# Minibinder design against a bacterial DUF4259 protein

The target was a bacterial DUF4259 domain-containing protein, possibly a single domain of it. No binding was measured: every structure and outcome here was computed.

Target sequence: MGDWGNNPWDNDAAADWFHRFWSDTDKSNFEFLISEINNFNPDTDRYDAVRAACYILQTLGIPHVWPVKHLDILKETLEKALLILTNMINPPNDKWLFLEDCDDEMLHAISEQITAIKLRLEELA

The starting design was a three-helix minibinder of 81 residues: GEELRRAIARLQALYELLQALMAAYGKSRGEGKDEEVRRALRKMLPDAFREFEAEAENLRRLIREELRGGGRAEFFRRLRQ

Predicted structure:
Amino acid sequence: MGDWGNNPWDNDAAADWFHRFWSDTDKSNFEFLISEINNFNPDTDRYDAVRAACYILQTLGIPHVWPVKHLDILKETLEKALLILTNMINPPNDKWLFLEDCDDEMLHAISEQITAIKLRLEELA
Amino acid sequence: GEELRRAIARLQALYELLQALMAAYGKSRGEGKDEEVRRALRKMLPDAFREFEAEAENLRRLIREELRGGGRAEFFRRLRQ
């Protein structure tokens, strides 16, 4: 039980995150996602879990489909996600050294998430 | 339009499929649990995620086309609450 690829869903930590995200049968699951991103702590939190949260955000993070109750913070959530993923690629200090042993394919996969988040931000008027 | 409505329905179905697959994956983990089931789910999950991603991209494309045609962008906000 570990990882089997470099996509945001290709590991057990992501699977754990998705399971918790989707285990809530009401509208509060997007609160769980938003909290994962906005309260991310590089000292204690798992980079694979926040990558999974960022994947849902990069995919569904447009005003036309995002939950109405969270539209007021959609831009800020996207901005925080961008910062988190960027800090993984370019660590500002040793708390962000998650990818030290990862290969270039992982860096590329995270860079593609960064590109998608940037596109979502550009699409906001 | 009818194409946009179908895209929304397909995206919702794929979202629900991912939810079901991840619930099954979570239940298959643990000592003495179904290793063959876990292995099968690991093979299914990438295809399901790729289809979800592709349908989300298709929906974003259709929304862009609807806006150029003067469509009602606010209409879809209600489906996601």
């Amino acid at each position: 039980m570990g990882d089997w690829g470099n996509n945001p869903w290709d590991n057990d930590a992501a699977a754990d995150w998705f399971h918790r995200f989707w285990s809530d049968t009401d509208k509060s699951n997007f609160e769980f996602l938003i909290s994962e991103i906005n309260n991310f702590n590089p000292d204690t939190d798992r980079y694979d879990a926040v990558r999974a949260a960022c994947y849902i955000l990069q995919t569904l993070g447009i005003p036309h489909v995002w939950p109405v109750k969270h539209l007021d913070i959609l831009k800020e959530t996207l901005e925080k996600a961008l910062l988190i993923l960027t800090n993984m690629i370019n660590p500002p200090n040793d708390k962000w050294l998650f990818l030290e042993d990862c290969d270039d394919e992982m860096l590329h996969a995270i860079s593609e998430q960064i590109t998608a988040i940037k596109l979502r931000l550009e699409e906001l008027a | 339009g009818e194409e946009l409505r179908r895209a929304i329905a397909r995206l919702q179905a794929l979202y629900e499929l991912l939810q079901a697959l991840m619930a099954a994956y979570g239940k298959s983990r643990g000592e003495g649990k179904d290793e063959e089931v876990r292995r099968a789910l690991r093979k299914m999950l990438p295809d399901a995620f790729r289809e979800f991603e592709a349908e989300a991209e298709n929906l974003r494309r259709l929304i862009r086309e609807e806006l150029r045609g003067g469509g009602r962008a606010e209409f879809f906000r209600r489906l996601r609450q």

The site centred on an aromatic and hydrophobic patch of the target formed by W9, F18, W22, Y55 and L60. The target's W4 and acidic D12 and D16 lay on one flank, and its I62, H64 and R120 on the other. Binder helix 1 ran past target A15 and W22, helix 2 crossed Y55 and T59, and helix 3 reached H64. Each trial made two replacements in the working design, meaning the best binder sequence up to that point.

Trial 1. The F49Y, L59W variant was predicted to be a far worse binder than the working design. Binder F49 had nestled among target W9, F18, W22 and Y55, while binder L59 only grazed target V65. The variant could not be placed reliably on the target. A hydroxyl may be costly to bury among those rings, but the bulky tryptophan could also have been responsible.

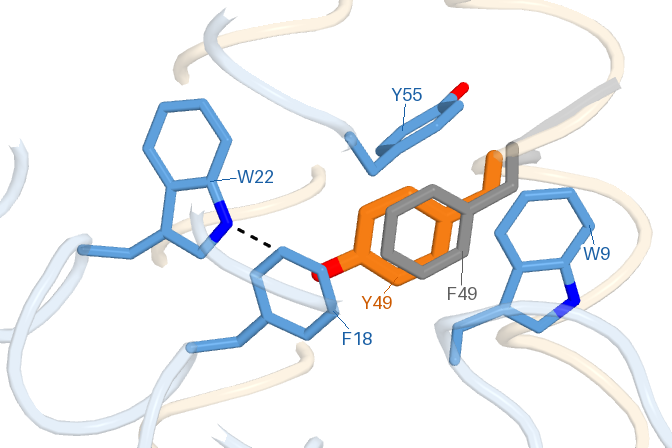
F49Y with target W9, F18, W22 and Y55; close-ups show the old side chain in gray, the new one in orange and target residues in blue. Only one of the repeated predictions is pictured each time, with dashes for its possible hydrogen bonds; only those that persist from model to model count as bonds in the text.

Trial 2. Predicted affinity after R42S and A56G was reduced. Binder R42 had rested against target W4, a contact the short serine did not keep. Glycine at 56 brushed target T59 as alanine had, though glycine tends to weaken a helix. Binder Y25 also lost its hydrogen bond to target D12, and a new contact between binder L11 and target L60 apparently did not compensate.

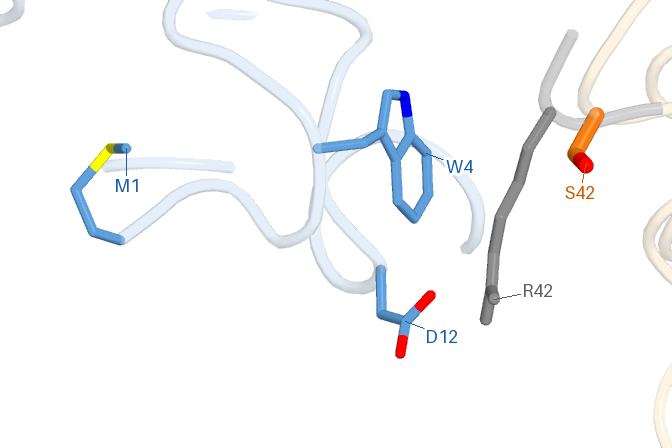
R42S with target M1, W4 and D12.

Trial 3. R42K with F49W severely impaired modelled binding. Lysine still lay against target W4, and tryptophan met the same four aromatic residues as phenylalanine, so the contacts alone did not explain the loss. The binder did shift on the target, perhaps to make room for the larger ring.

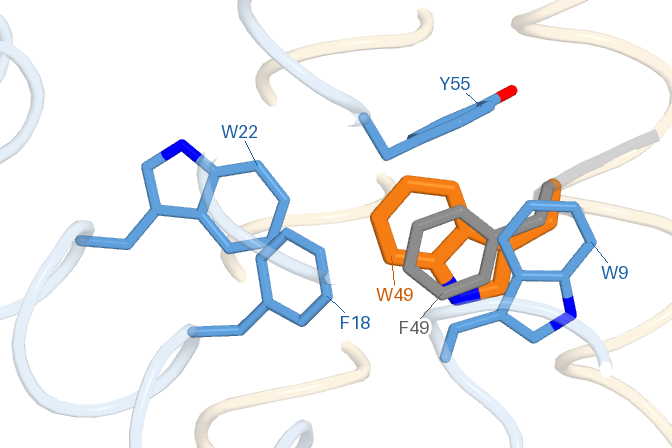
F49W with target W9, F18, W22 and Y55.

Trial 4. For G30V and A56Q, the prediction was greatly impaired binding. Binder G30, in a loop, had made no lasting contact, and A56 in helix 2 had only skimmed target T59. No dependable bound arrangement emerged. Such sparse contacts gave no explanation, although glutamine may have crowded the interface or valine strained the loop.

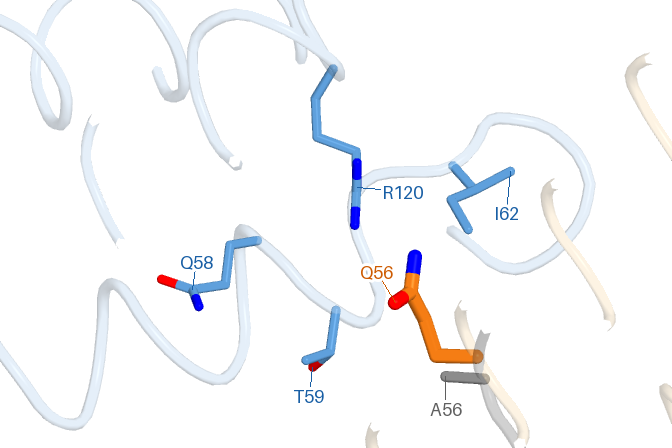
A56Q with target Q58, T59, I62 and R120.

Trial 5. Swapped into the working design, R42I and E53A weakened predicted binding. Isoleucine kept the contact with target W4, but alanine hardly reached target Y55, against which binder E53 had rested. The binder moved, and its L11 met target L60. Reduced cover on Y55 or a poorer fit at W4 could each have contributed.

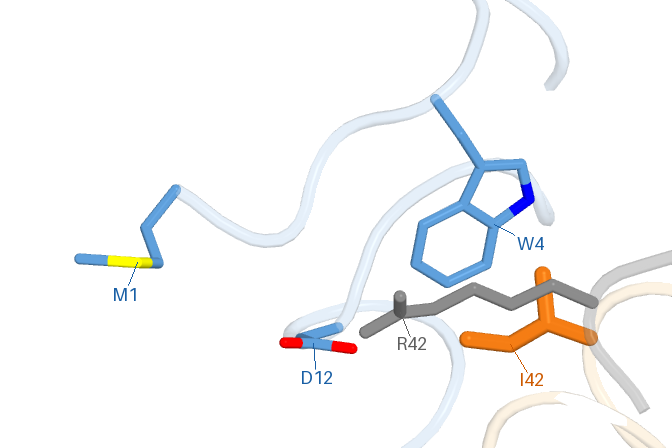
R42I with target M1, W4 and D12.

Trial 6. The Q19Y, G30R variant was expected to bind less well than the working design. Binder Q19 had both leaned on target W22 and hydrogen-bonded to its backbone, whereas tyrosine kept only the packing. The new arginine hydrogen-bonded to target H19, and binder R29 gained a salt bridge to target D12. These exposed polar contacts may have been worth less than the backbone bond or the loop glycine.

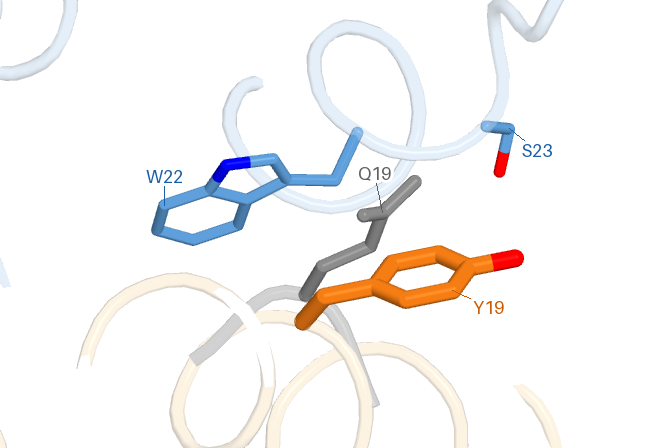
Q19Y with target W22 and S23.

Trial 7. Computed affinity after L18P and E53L fell sharply. Binder L18 had pressed against target W22, and binder E53 against target Y55. The variant's position on the target was uncertain. Proline lacks the backbone hydrogen a helix needs and may have disrupted helix 1 beside W22, though the leucine's share was unknown.

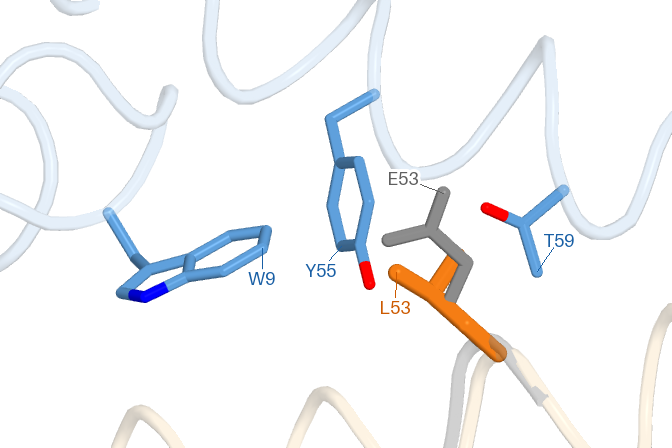
E53L with target W9, Y55 and T59.

Trial 8. F49V together with F76I was predicted to impair binding heavily. The pair removed the binder's rings from the target's aromatic cluster and from target H64, and no trustworthy complex was obtained. Smaller, branched side chains probably could not supply the same flat packing surface, and they also suit helices less well.

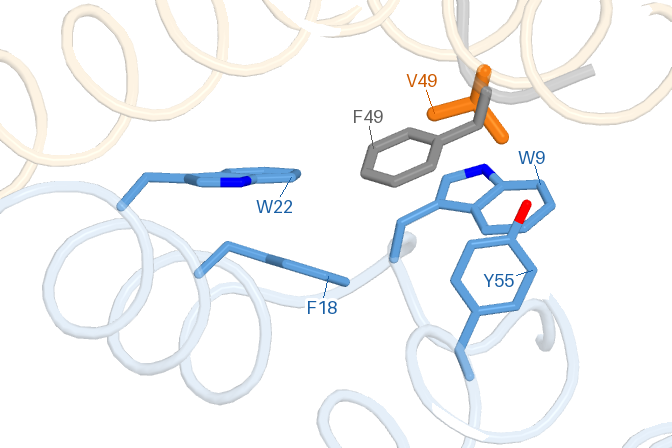
F49V, with the variant laid onto the earlier design's pose, beside target W9, F18, W22 and Y55.

Trial 9. For Y15W and R80F, the prediction was improved binding. Tryptophan gave up binder Y15's hydrogen bonds to target W22 and N29, kept its packing against W22 and L60, and added target F21. Near the binder's C-terminus, R80 had only grazed target P67, whereas phenylalanine settled against target F30, L60 and V65. Covering more hydrophobic surface was a plausible cause, with neither replacement tested alone. Both entered the working design.

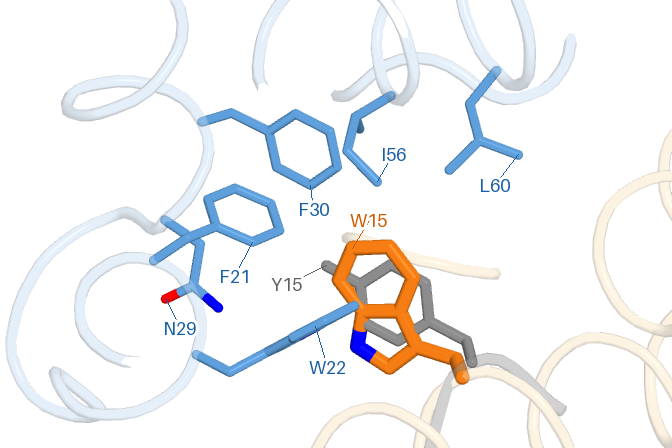
Y15W with target F21, W22, N29, F30, I56 and L60.

Trial 10. Introduced into the working design, L18G and M22K drastically weakened modelled binding. Binder L18 and M22 had both covered target W22, with M22 also reaching target A15 and F18. The variant had no well-defined placement. Removing one hydrophobic side chain and putting a charge in place of the other probably left this nonpolar surface poorly matched.

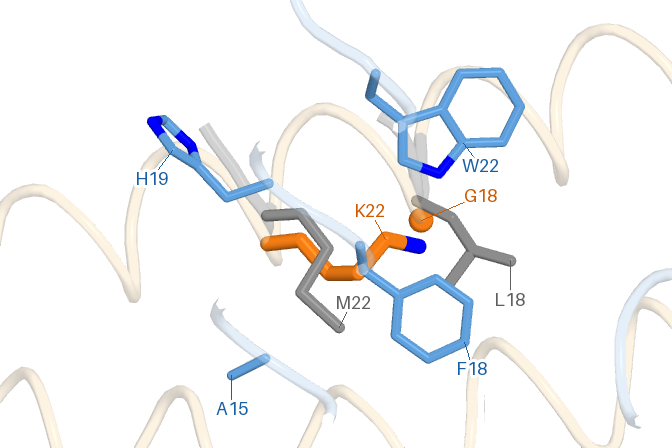
M22K and L18G with target A15, F18, H19 and W22.

Trial 11. The F49L, E53Y variant was predicted to be a much poorer binder than the working design. Binder F49 had filled the aromatic cluster and, through its backbone, hydrogen-bonded to target Y55, which binder E53 also touched. The bound arrangement became unreliable. Leucine is hydrophobic but may not have matched the ring's shape, and the neighbouring tyrosine may have been too large.

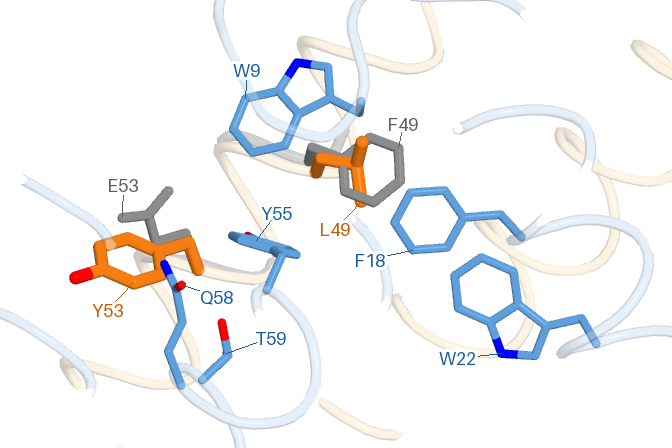
F49L and E53Y, with the variant laid onto the earlier design's pose, beside target W9, F18, W22, Y55, Q58 and T59.

Trial 12. Expected affinity after E53Y and R64Y was greatly reduced. Binder E53 had lain against target Y55, while binder R64 had scarcely reached target E123. Again no convincing complex formed. Because F49 was intact this time, suspicion fell on crowding by tyrosine at 53, although R64Y could not be cleared.

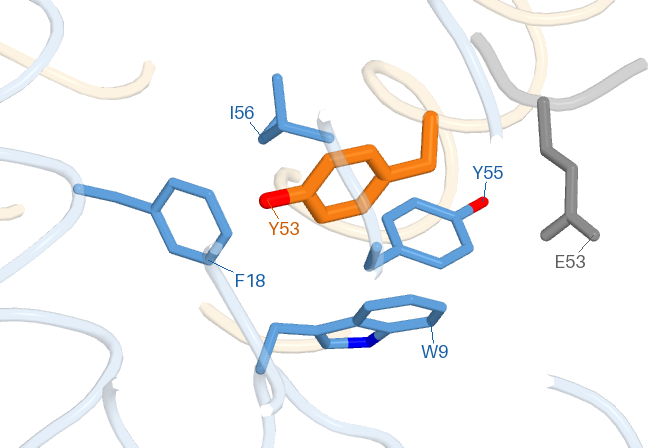
E53Y with target W9, F18, Y55 and I56.

Trial 13. W15Y with G26V improved computed binding. The restored tyrosine lost the contact with target F21 but regained the hydrogen bond to target W22, still packing against W22 and L60. Binder G26 had made no consistent contact, whereas valine reached target A15 and H19, and binder Y25 now also rested on target D12. Valine may have filled a gap along helix 1, though the tyrosine could have shared the credit. Both replacements were carried forward, alongside F80.

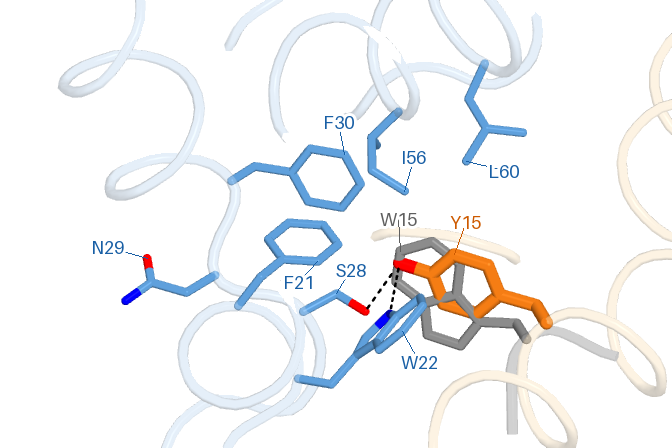
W15Y with target F21, W22, S28, N29, F30, I56 and L60.

Trial 14. For R64A and Q81N, the prediction was essentially unaltered binding. Binder R64 had by now formed a salt bridge with target E123, and the terminal Q81 had brushed target P67, V68 and K69. Neither new residue kept a stable contact. These peripheral interactions apparently contributed little, as is common for groups exposed to water. The working design was left as it was.

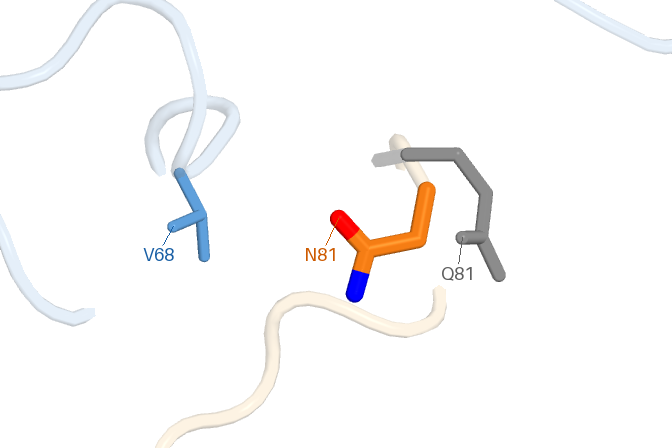
Q81N with target V68.

Trial 15. Placed in the working design, Q19K and E53P left predicted binding about the same. Lysine stayed against target W22 without the backbone hydrogen bond, and proline packed against target Y55, which E53 had lately only skimmed. Binder Y15 gained target F21, binder A56 gained target T59, and binder E57 formed a salt bridge with target R120. Binder R60 lost its hydrogen bond to T59 and its packing against R120. Gains and losses may have cancelled, even with a proline in helix 2, and the pair was not kept.

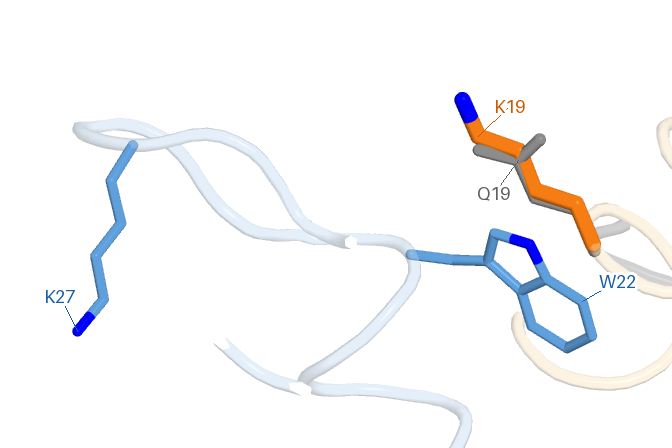
Q19K with target W22 and K27.

Trial 16. The Y25I, R29Y variant was expected to bind far more weakly than the working design. Binder Y25 had packed against target W4, D12 and A15 and hydrogen-bonded to D12, but isoleucine held none of these contacts. Binder R29 had formed salt bridges with target D12 and D16, whereas tyrosine offered only a hydrogen bond to D12. The acidic flank had probably lost its best partners. New contacts from binder Y15, R42 and L79 to target F21, D12 and V65, respectively, did not make up for this.

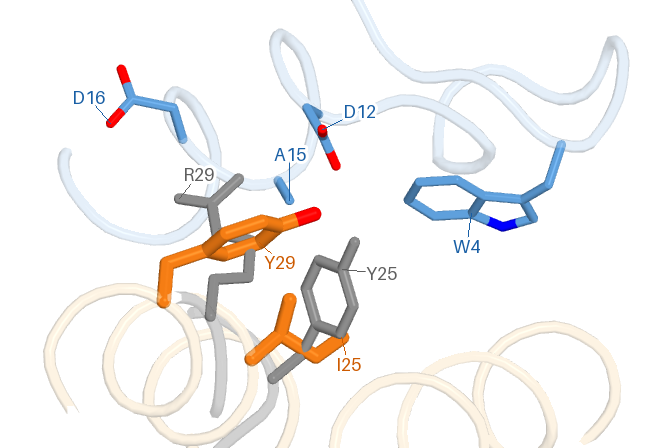
R29Y and Y25I with target W4, D12, A15 and D16.

The best design overall came from trial 13 and differed from the start only by G26V and R80F. It was predicted to bind far better than the starting design, with a confidently modelled interface.

Final sequence: GEELRRAIARLQALYELLQALMAAYVKSRGEGKDEEVRRALRKMLPDAFREFEAEAENLRRLIREELRGGGRAEFFRRLFQ

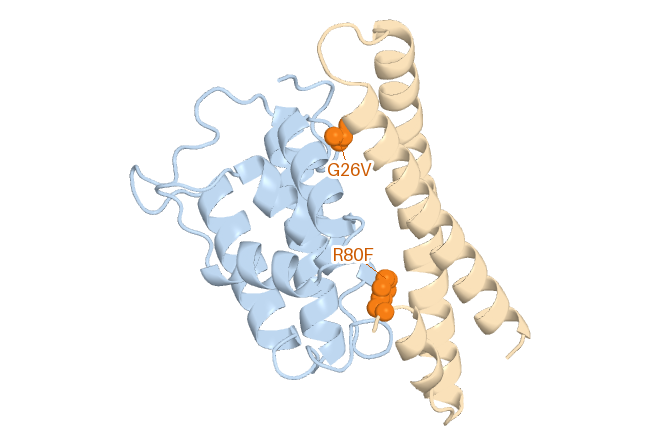
The final complex, with the target in pale blue, the binder in pale orange and side chains that differ from the start as orange spheres.

The predictions favored a hydrophobic centre, with binder F49 among target W9, F18, W22 and Y55, flanked by binder L18, M22 and F52. Binder Y15 and Q19 added packing and hydrogen bonds at target W22. On the acidic flank, the favored binder residues were tyrosine at 25 and arginine at 29 for target D12 and D16, with arginine at 42 against target W4. The gains came with extra nonpolar contact at the edges, from binder V26 against target A15 and H19 and binder F80 against target F30, L60, V65 and P67. Binder positions 64 and 81 appeared to tolerate smaller side chains.

Since replacements came in pairs, the cautions were inferences too. The predictions argued against any of the tested substitutes for binder F49, proline or glycine at 18, a charge at 22, leucine or tyrosine at 53, and giving up Y25 and R29 together. They also favored leaving binder G30 and A56 alone, although neither made much contact with the target.